# Minibinder variants against a CheY-like receiver domain

The target is a CheY-like receiver domain-containing protein from Owenweeksia hongkongensis.

Target sequence: MNLEEVNLVMLIDDSHTDRFIHKKLLEIYSIGKEVIEFSGAREAIDYLNDAKNEGNKLPDVILLDVLMPEMNGFDFLTSIKSVYPKLVKPPVIYMLSSTDDESDLKRARSIKMVQKLLRKPFSPETLIKALSEL

Starting binder sequence: SSDKKKLEALLRILLPLFRIIMKAGSADKSEKRREIRRDLMDVVLEYRKRSPDNEDIDELIEFLERI

The two are predicted to dock like this:
Amino acid sequence: MNLEEVNLVMLIDDSHTDRFIHKKLLEIYSIGKEVIEFSGAREAIDYLNDAKNEGNKLPDVILLDVLMPEMNGFDFLTSIKSVYPKLVKPPVIYMLSSTDDESDLKRARSIKMVQKLLRKPFSPETLIKALSEL
Amino acid sequence: SSDKKKLEALLRILLPLFRIIMKAGSADKSEKRREIRRDLMDVVLEYRKRSPDNEDIDELIEFLERI
């Protein structure tokens, strides 16, 4: 995937400060022409369900926080498991974690939808390289 | 080696400090929160002097003022 093909990046993270930092990192490295933010998993799920019907404005990349109240990042993935493969162009999903928790790393690796678990704050150059290898 | 790298390094340092500020907000550590915010603002303003027309730094200043 070329960086120029990344038009929309979706950030799902309950932390306003984490979203600010990550959005800035995306902007200064020109990763995505537009960034859409959700502070919770439910709203992001609703967005994806609506976008499925039109095929427009699907994110090309999802940056998904592991730890969120009510529905965490893994719960989000479970909720979209049936819709994700039916999307016209399924987004590339990266999970973000504040720690190097081995159980989260192992769980993320077992989920086919998840490309990789990255430590917060993500490295823009690492993300660009990972995208270029797809 | 570029302005992007310097701004990235600043943002990487700020993330854990922002979390400390947010956790201290309603506790008996409110004076410490104000001191940390003030120190962070001083650092960011120093970066601004070196990049006076950088919109990303201006947005960072506005964000610090709100938290």
């Amino acid at each position: 995937m070329n960086l120029e093909e990344v038009n929309l990046v979706m950030l799902i993270d309950d932390s306003h400060t984490d979203r600010f930092i990550h959005k800035k990192l995306l902007e200064i490295y020109s990763i995505g022409k537009e960034v859409i933010e959700f502070s919770g998993a439910r709203e992001a799920i609703d967005y994806l369900n609506d976008a499925k019907n039109e095929g427009n404005k699907l994110p090309d990349v999802i940056l998904l926080d592991v730890l969120m109240p009510e529905m965490n990042g893994f719960d989000f993935l479970t909720s979209i498991k049936s819709v994700y493969p039916k999307l016209v162009k399924p987004p590339v999903i990266y999970m973000l974690s504040s720690t190097d928790d081995e159980s989260d790393l192992k769980r993320a690796r077992s989920i086919k939808m998840v490309q990789k678990l990255l430590r917060k704050p993500f490295s823009p150059e690492t993300l660009i390289k990972a995208l270029s290898e797809l | 080696s570029s302005d992007k790298k310097k701004l990235e390094a600043l943002l990487r340092i700020l993330l854990p400090l922002f979390r400390i500020i947010m956790k201290a907000g309603s506790a008996d550590k409110s004076e410490k929160r104000r001191e940390i915010r003030r120190d962070l603002m001083d650092v960011v303003l120093e970066y601004r002097k070196r990049s006076p027309d950088n919109e990303d730094i201006d947005e960072l200043i506005e964000f610090l003022e709100r938290i």

All structures and changes in binding reported here are computed predictions, not measurements.

## Polar contacts of helices 1 and 3

With Arg12Lys/Asp56Glu, predicted binding deteriorates sharply relative to the baseline, the best design so far and here the starting binder. Arg12 lies against target Pro121 and hydrogen bonds to the backbone of Pro121 and Phe122, while Asp56 forms a salt bridge with target Lys24. The variant cannot be placed reliably on the target and is dropped. Both charges are conserved, which suggests that charge alone is insufficient.

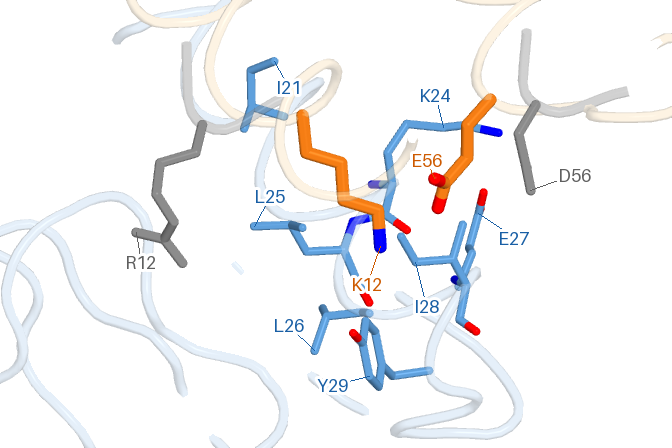
Arg12Lys/Asp56Glu overlaid on the baseline pose near target Lys24, Leu25 and Glu27, with old side chains gray, new ones orange and target residues blue. Here and below, any dashes link polar atoms that lie close in one sampled model; the description keeps to bonds found in a majority of the models.

The modelled interaction of Glu8Asp/Arg19Lys loses much of the baseline's strength, and neither change is kept. Glu8 rests against target Leu25, Tyr29 and Pro124 and hydrogen bonds to Tyr29. Arg19 pairs with target Asp18 and hydrogen bonds to Ser98. The shorter replacements may fall short of these partners, although no dependable complex is available to show it.

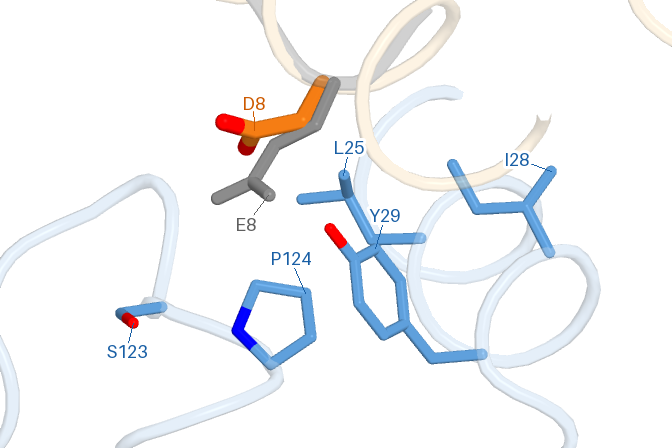
Glu8Asp overlaid on the baseline pose beside target Leu25, Tyr29 and Pro124.

## The hydrophobic face

The Leu7Phe/Phe63Met variant is predicted to bind far worse and is set aside. Leu7, in helix 1, contacts target Ile28, and Phe63, in helix 3, covers target His16, Thr17 and Phe20. The variant's placement is uncertain. Both sites stay hydrophobic, so shape may be responsible: one gains a bulky ring and the other loses one.

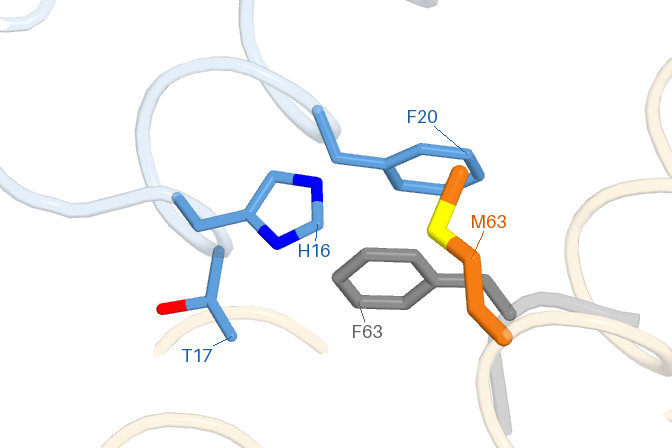
Phe63Met overlaid on the baseline pose beside target His16, Thr17 and Phe20.

Adding Leu11Gly/Leu14Gln/Leu15Pro should make binding much weaker, so the baseline stands. Leu11 sits among target Ile21, Lys24 and Leu25, Leu14 grazes Ile21, and Leu15 spans Ile21 and Pro121. No credible bound arrangement remains. The changes strip away nonpolar surface, and glycine and proline probably also destabilize helix 1.

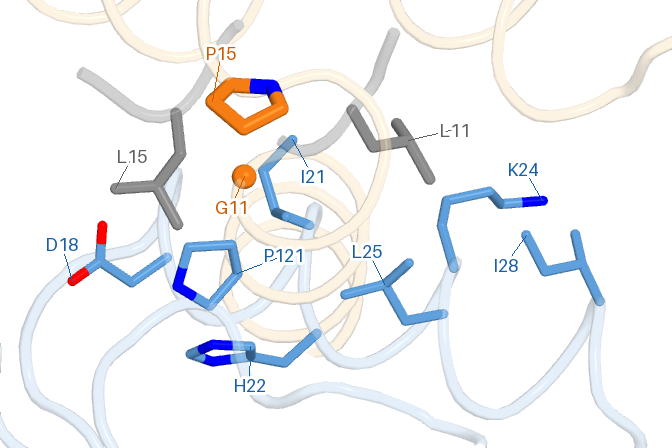
Leu15Pro and Leu11Gly overlaid on the baseline pose near target Ile21, Leu25 and Pro121.

Against the target, Lys5Val/Leu11Ile is predicted to perform far below the baseline and is discarded. Valine cannot reproduce the salt bridge from Lys5 to target Glu125, and isoleucine branches closer to the backbone than Leu11, which may spoil the fit against target Ile21 and Leu25. Without a reliable complex, these effects cannot be separated.

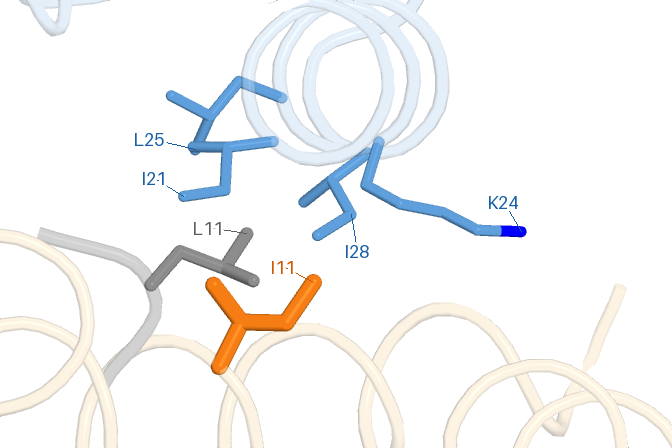
Leu11Ile with target Ile21, Lys24, Leu25 and Ile28.

## The Pro121 region and the interface edges

For Leu15Tyr/Arg37Lys, predicted binding is higher, and the variant becomes the baseline. Tyr15 keeps the leucine's contacts with target Ile21 and Pro121, extends to Asp18 and Lys120, and hydrogen bonds to Asp18. Position 37, in helix 2, has no persistent target contact with either side chain. The broader reach of the ring is the likelier explanation, though it is not tested alone.

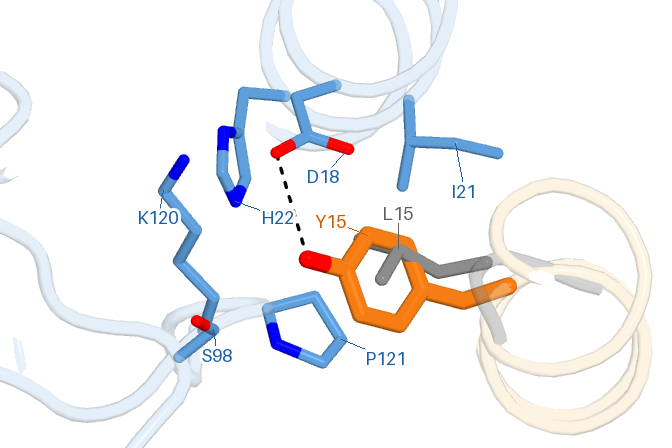
Leu15Tyr with target Asp18, Ile21, Lys120 and Pro121.

With Lys4Ile/Leu7Ala, computed binding deteriorates steeply, and both changes are dropped. Lys4 lies along target Ile28 and Tyr29, and Leu7 also meets Ile28. The variant has no well-defined position on the target. Shortening both side chains plausibly leaves this nonpolar patch poorly covered.

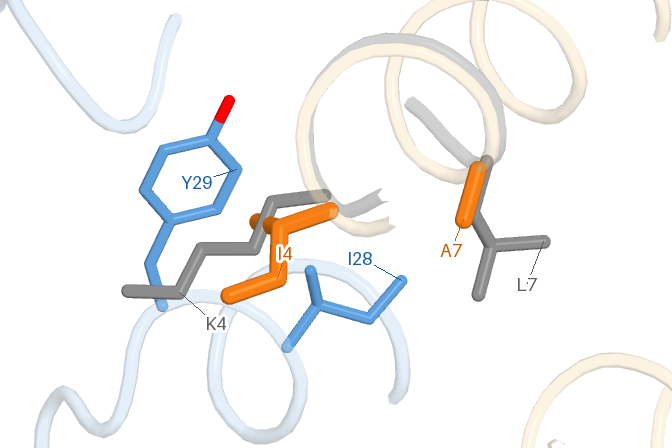
Lys4Ile/Leu7Ala with target Ile28 and Tyr29.

The modelled interaction of Asp56Glu/Ile67Val loses strength against the baseline, which is retained. Glu56 preserves the salt bridge to target Lys24 and, like aspartate, sits near the similarly charged Glu27. At the binder's C terminus, Val67 gives up the isoleucine's faint contact with target Thr17. Binder Leu11 also loses contact with target Ile21, so the cost may lie in packing.

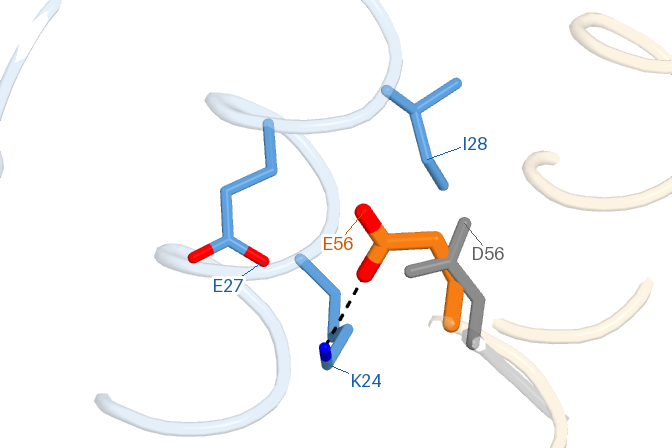
Asp56Glu with target Lys24, Glu27 and Ile28.

The Arg12Phe/Tyr15Phe/Leu17Val variant is predicted to bind better and is carried forward as the baseline. Phe12 gives up the arginine's backbone hydrogen bonds but stays against target Pro121 and adds Leu25. Phe15 keeps the tyrosine's packing without the hydrogen bond to target Asp18, and binder position 17 makes no lasting target contact. Added nonpolar burial may outweigh the lost hydrogen bonds, which would compete with water.

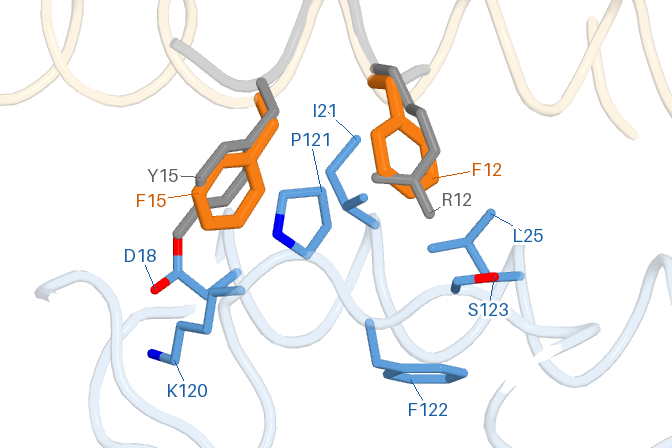
Tyr15Phe and Arg12Phe with target Asp18, Ile21, Leu25 and Pro121.

## Around target Ile21 and Phe20

Adding Leu11Met/Phe18Trp is expected to make binding far weaker, and the pair is not kept. Both original residues contact target Ile21, with Phe18 also reaching Thr17. The variant cannot be positioned with confidence. The flexible methionine or the larger indole ring may disturb a close fit.

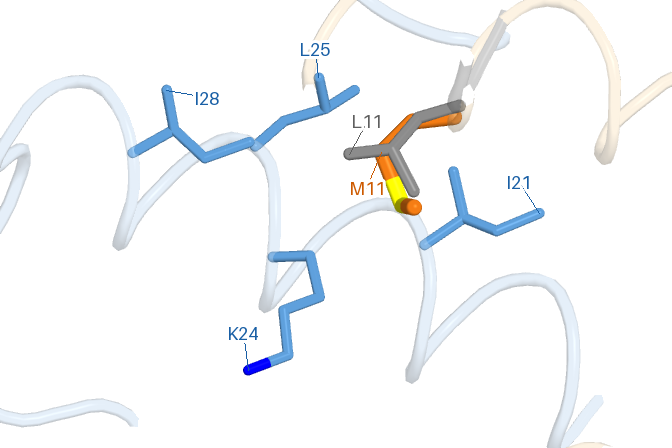
Leu11Met with target Ile21, Lys24 and Leu25.

Against the target, Lys4Arg/Leu11Thr/Leu14Val is predicted to perform much worse than the baseline and is discarded. In the baseline, Lys4 contacts target Tyr29 and Leu14 only brushes Ile21. No reliable complex emerges. Threonine puts a short, polar side chain in the largely nonpolar site of Leu11, and both it and valine favor helices less than leucine does.

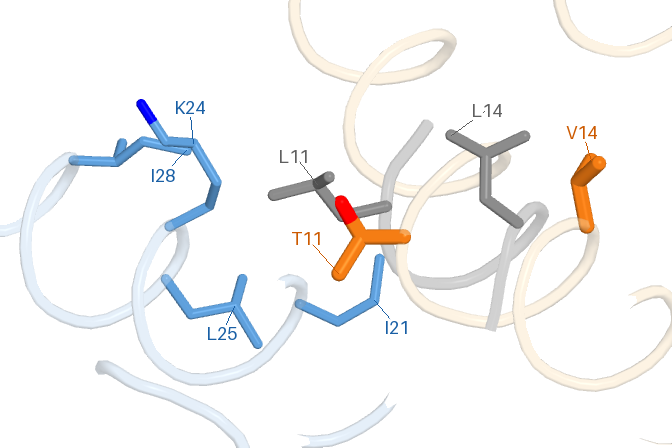
Leu11Thr and Leu14Val overlaid on the baseline pose near target Ile21, Lys24 and Leu25.

For Lys5Glu/Leu11His/Asp56Ile, computed binding is far lower, leaving the baseline unchanged. Glu5 would face target Glu125 with a like charge, Ile56 cannot form the salt bridge to target Lys24, and His11 brings a polar ring to the leucine's site. Any of these could explain why the variant finds no convincing placement.

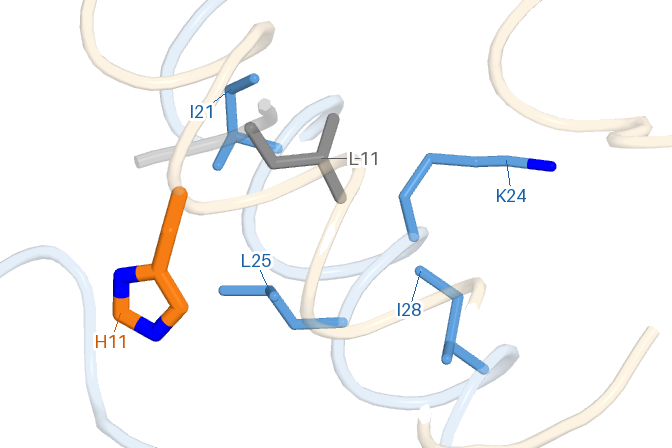
Leu11His overlaid on the baseline pose near target Ile21, Lys24 and Leu25.

With Leu60Met/Ile67Leu, predicted binding improves, and this variant becomes the baseline. Met60 contacts target Phe20 and Leu67 contacts target Thr17, just as their predecessors do. Elsewhere, binder Leu14 now settles against target Ile21. A subtle repacking may be responsible, but the contacts do not single out either change.

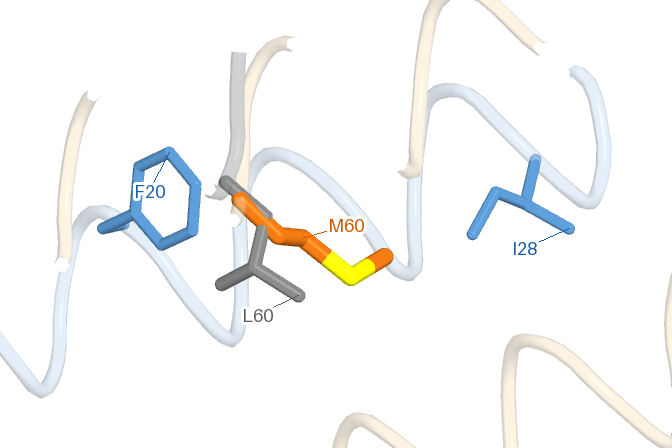
Leu60Met with target Phe20 and Ile28.

## The two ends of helix 1

The modelled interaction of Lys6Phe/Met22Arg is much weaker than that of the baseline, and the variant is dropped. Position 6 makes no sustained target contact before or after. Arg22 still touches target Thr17, as Met22 does, but binder Leu67 loses its own contact with that threonine. A long, charged side chain may disrupt this small cluster.

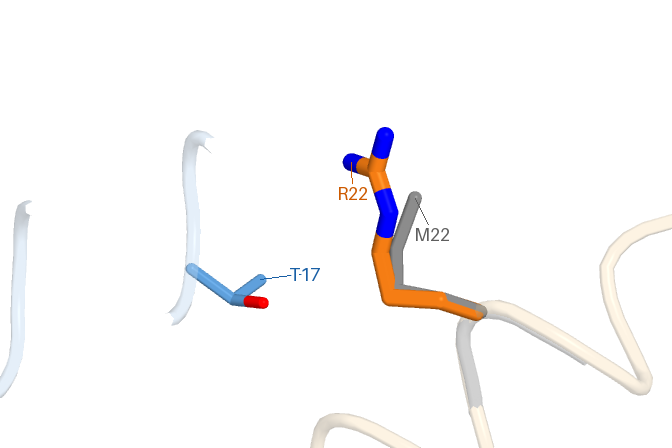
Met22Arg with target Thr17.

The Lys4Arg/Met22Arg variant is predicted to bind far worse and is also dropped. Arg4 keeps the lysine's contacts with target Ile28 and Tyr29. Arg22 trades Thr17 for a hydrogen bond to target Ser15, and binder Leu67 again leaves Thr17. The recurring loss points toward Met22Arg, although that change is never made alone.

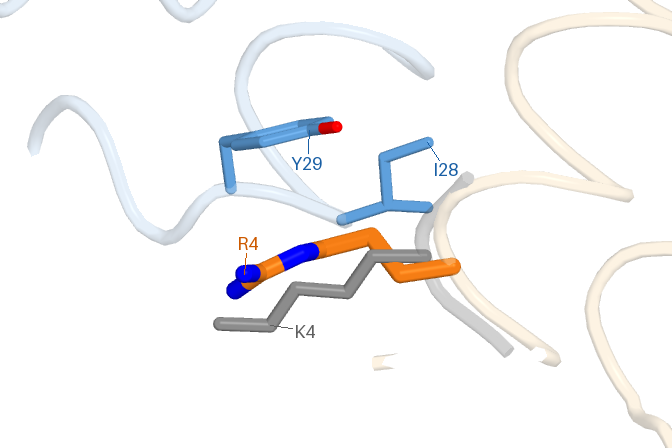
Lys4Arg with target Ile28 and Tyr29.

Adding Glu8Leu/Phe18Ser should weaken binding greatly, so neither is adopted. Leu8 removes a negative charge near target Glu125 but cannot hydrogen bond to Tyr29. Ser18 lacks the ring that covers target Thr17 and Ile21. These losses could explain the absence of a trustworthy complex.

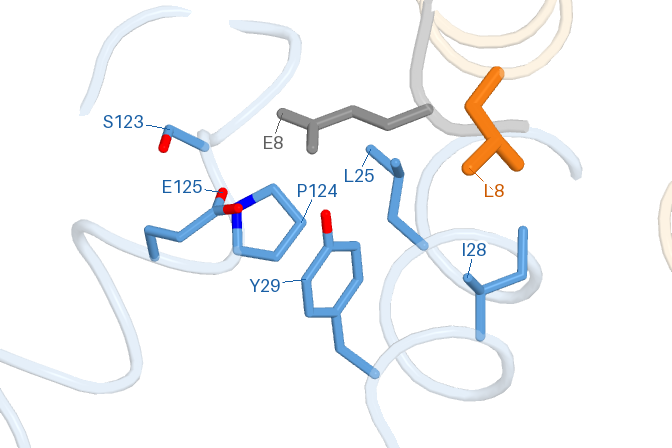
Glu8Leu overlaid on the baseline pose near target Leu25, Tyr29 and Glu125.

## The middle of helix 1 and the face of helix 3

Against the target, Leu14Met/Phe15Tyr is predicted to outperform the baseline and replaces it. Met14 only skims target Phe20 and Ile21, whereas leucine sits firmly against Ile21. Tyr15 contacts target Ile21, Lys120 and Pro121 but neither touches nor hydrogen bonds to Asp18. Binder Arg19 loses its bonds to target Asp18 and Ser98, and also its proximity to the positive Lys120. Relief of that repulsion may help, but the contacts do not clearly explain the gain.

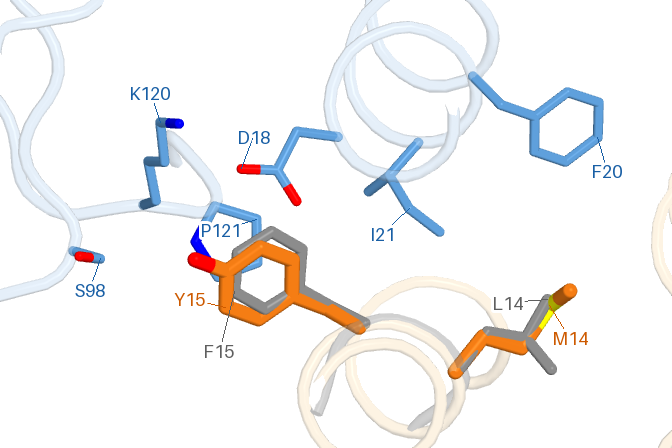
Phe15Tyr and Leu14Met with target Phe20, Ile21, Lys120 and Pro121.

For Glu59Ile/Phe63Ala, predicted binding is much lower, and the baseline is retained. Ile59 removes a charge near target Glu27 but forfeits the salt bridge to Lys24. Ala63 is probably too small to cover target His16, Thr17 and Phe20. The variant's bound position is unresolved.

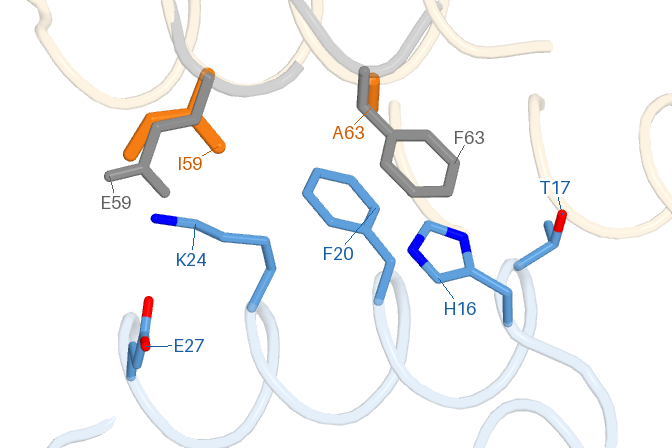
Glu59Ile/Phe63Ala with target His16, Thr17, Phe20, Lys24 and Glu27.

## The complete interface

The best design carries Arg12Phe/Leu14Met/Leu15Tyr/Leu17Val/Arg37Lys/Leu60Met/Ile67Leu. It is predicted to bind far better than the starting binder, with a confidently modelled interface.

Final binder sequence: SSDKKKLEALLFIMYPVFRIIMKAGSADKSEKRREIKRDLMDVVLEYRKRSPDNEDIDEMIEFLERL

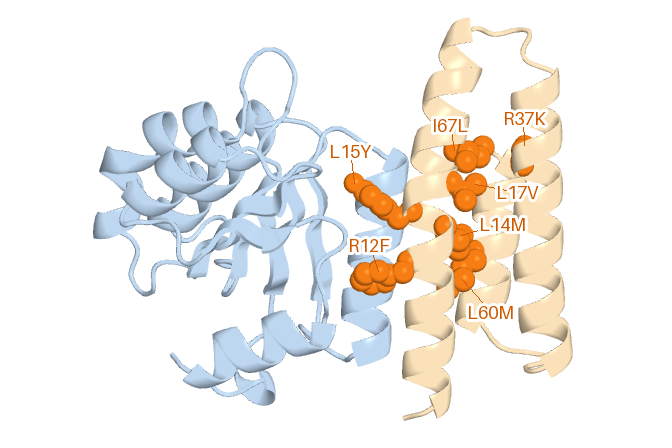
The final complex, with the target pale blue, the binder pale orange and side chains that differ from the start shown as orange spheres.

The predictions favor close, largely nonpolar coverage of the target helix running from His16 to Tyr29. On the binder, this means leucine at 11 against Ile21 and Leu25, phenylalanine at 18 and 63 around Thr17, and Lys4 and Leu7 over Ile28. Aromatic rings at 12 and 15 suit the neighboring Pro121, with phenylalanine or tyrosine acceptable at 15. Binder Met60 covers target Phe20, while Met22 and Leu67 flank Thr17.

The favored polar contacts join binder Glu8 to target Tyr29, Lys5 to Glu125, and Asp56 and Glu59 to Lys24. The original hydrogen bonds from binder positions 12 and 19 appear dispensable.

The predictions disfavor variants that replace binder Leu11, Glu8, Phe18 or Phe63, even conservatively, along with those that put arginine at 22, break helix 1 or remove the salt bridges to target Lys24 and Glu125. Because every variant combines changes, these preferences at individual positions remain inferences.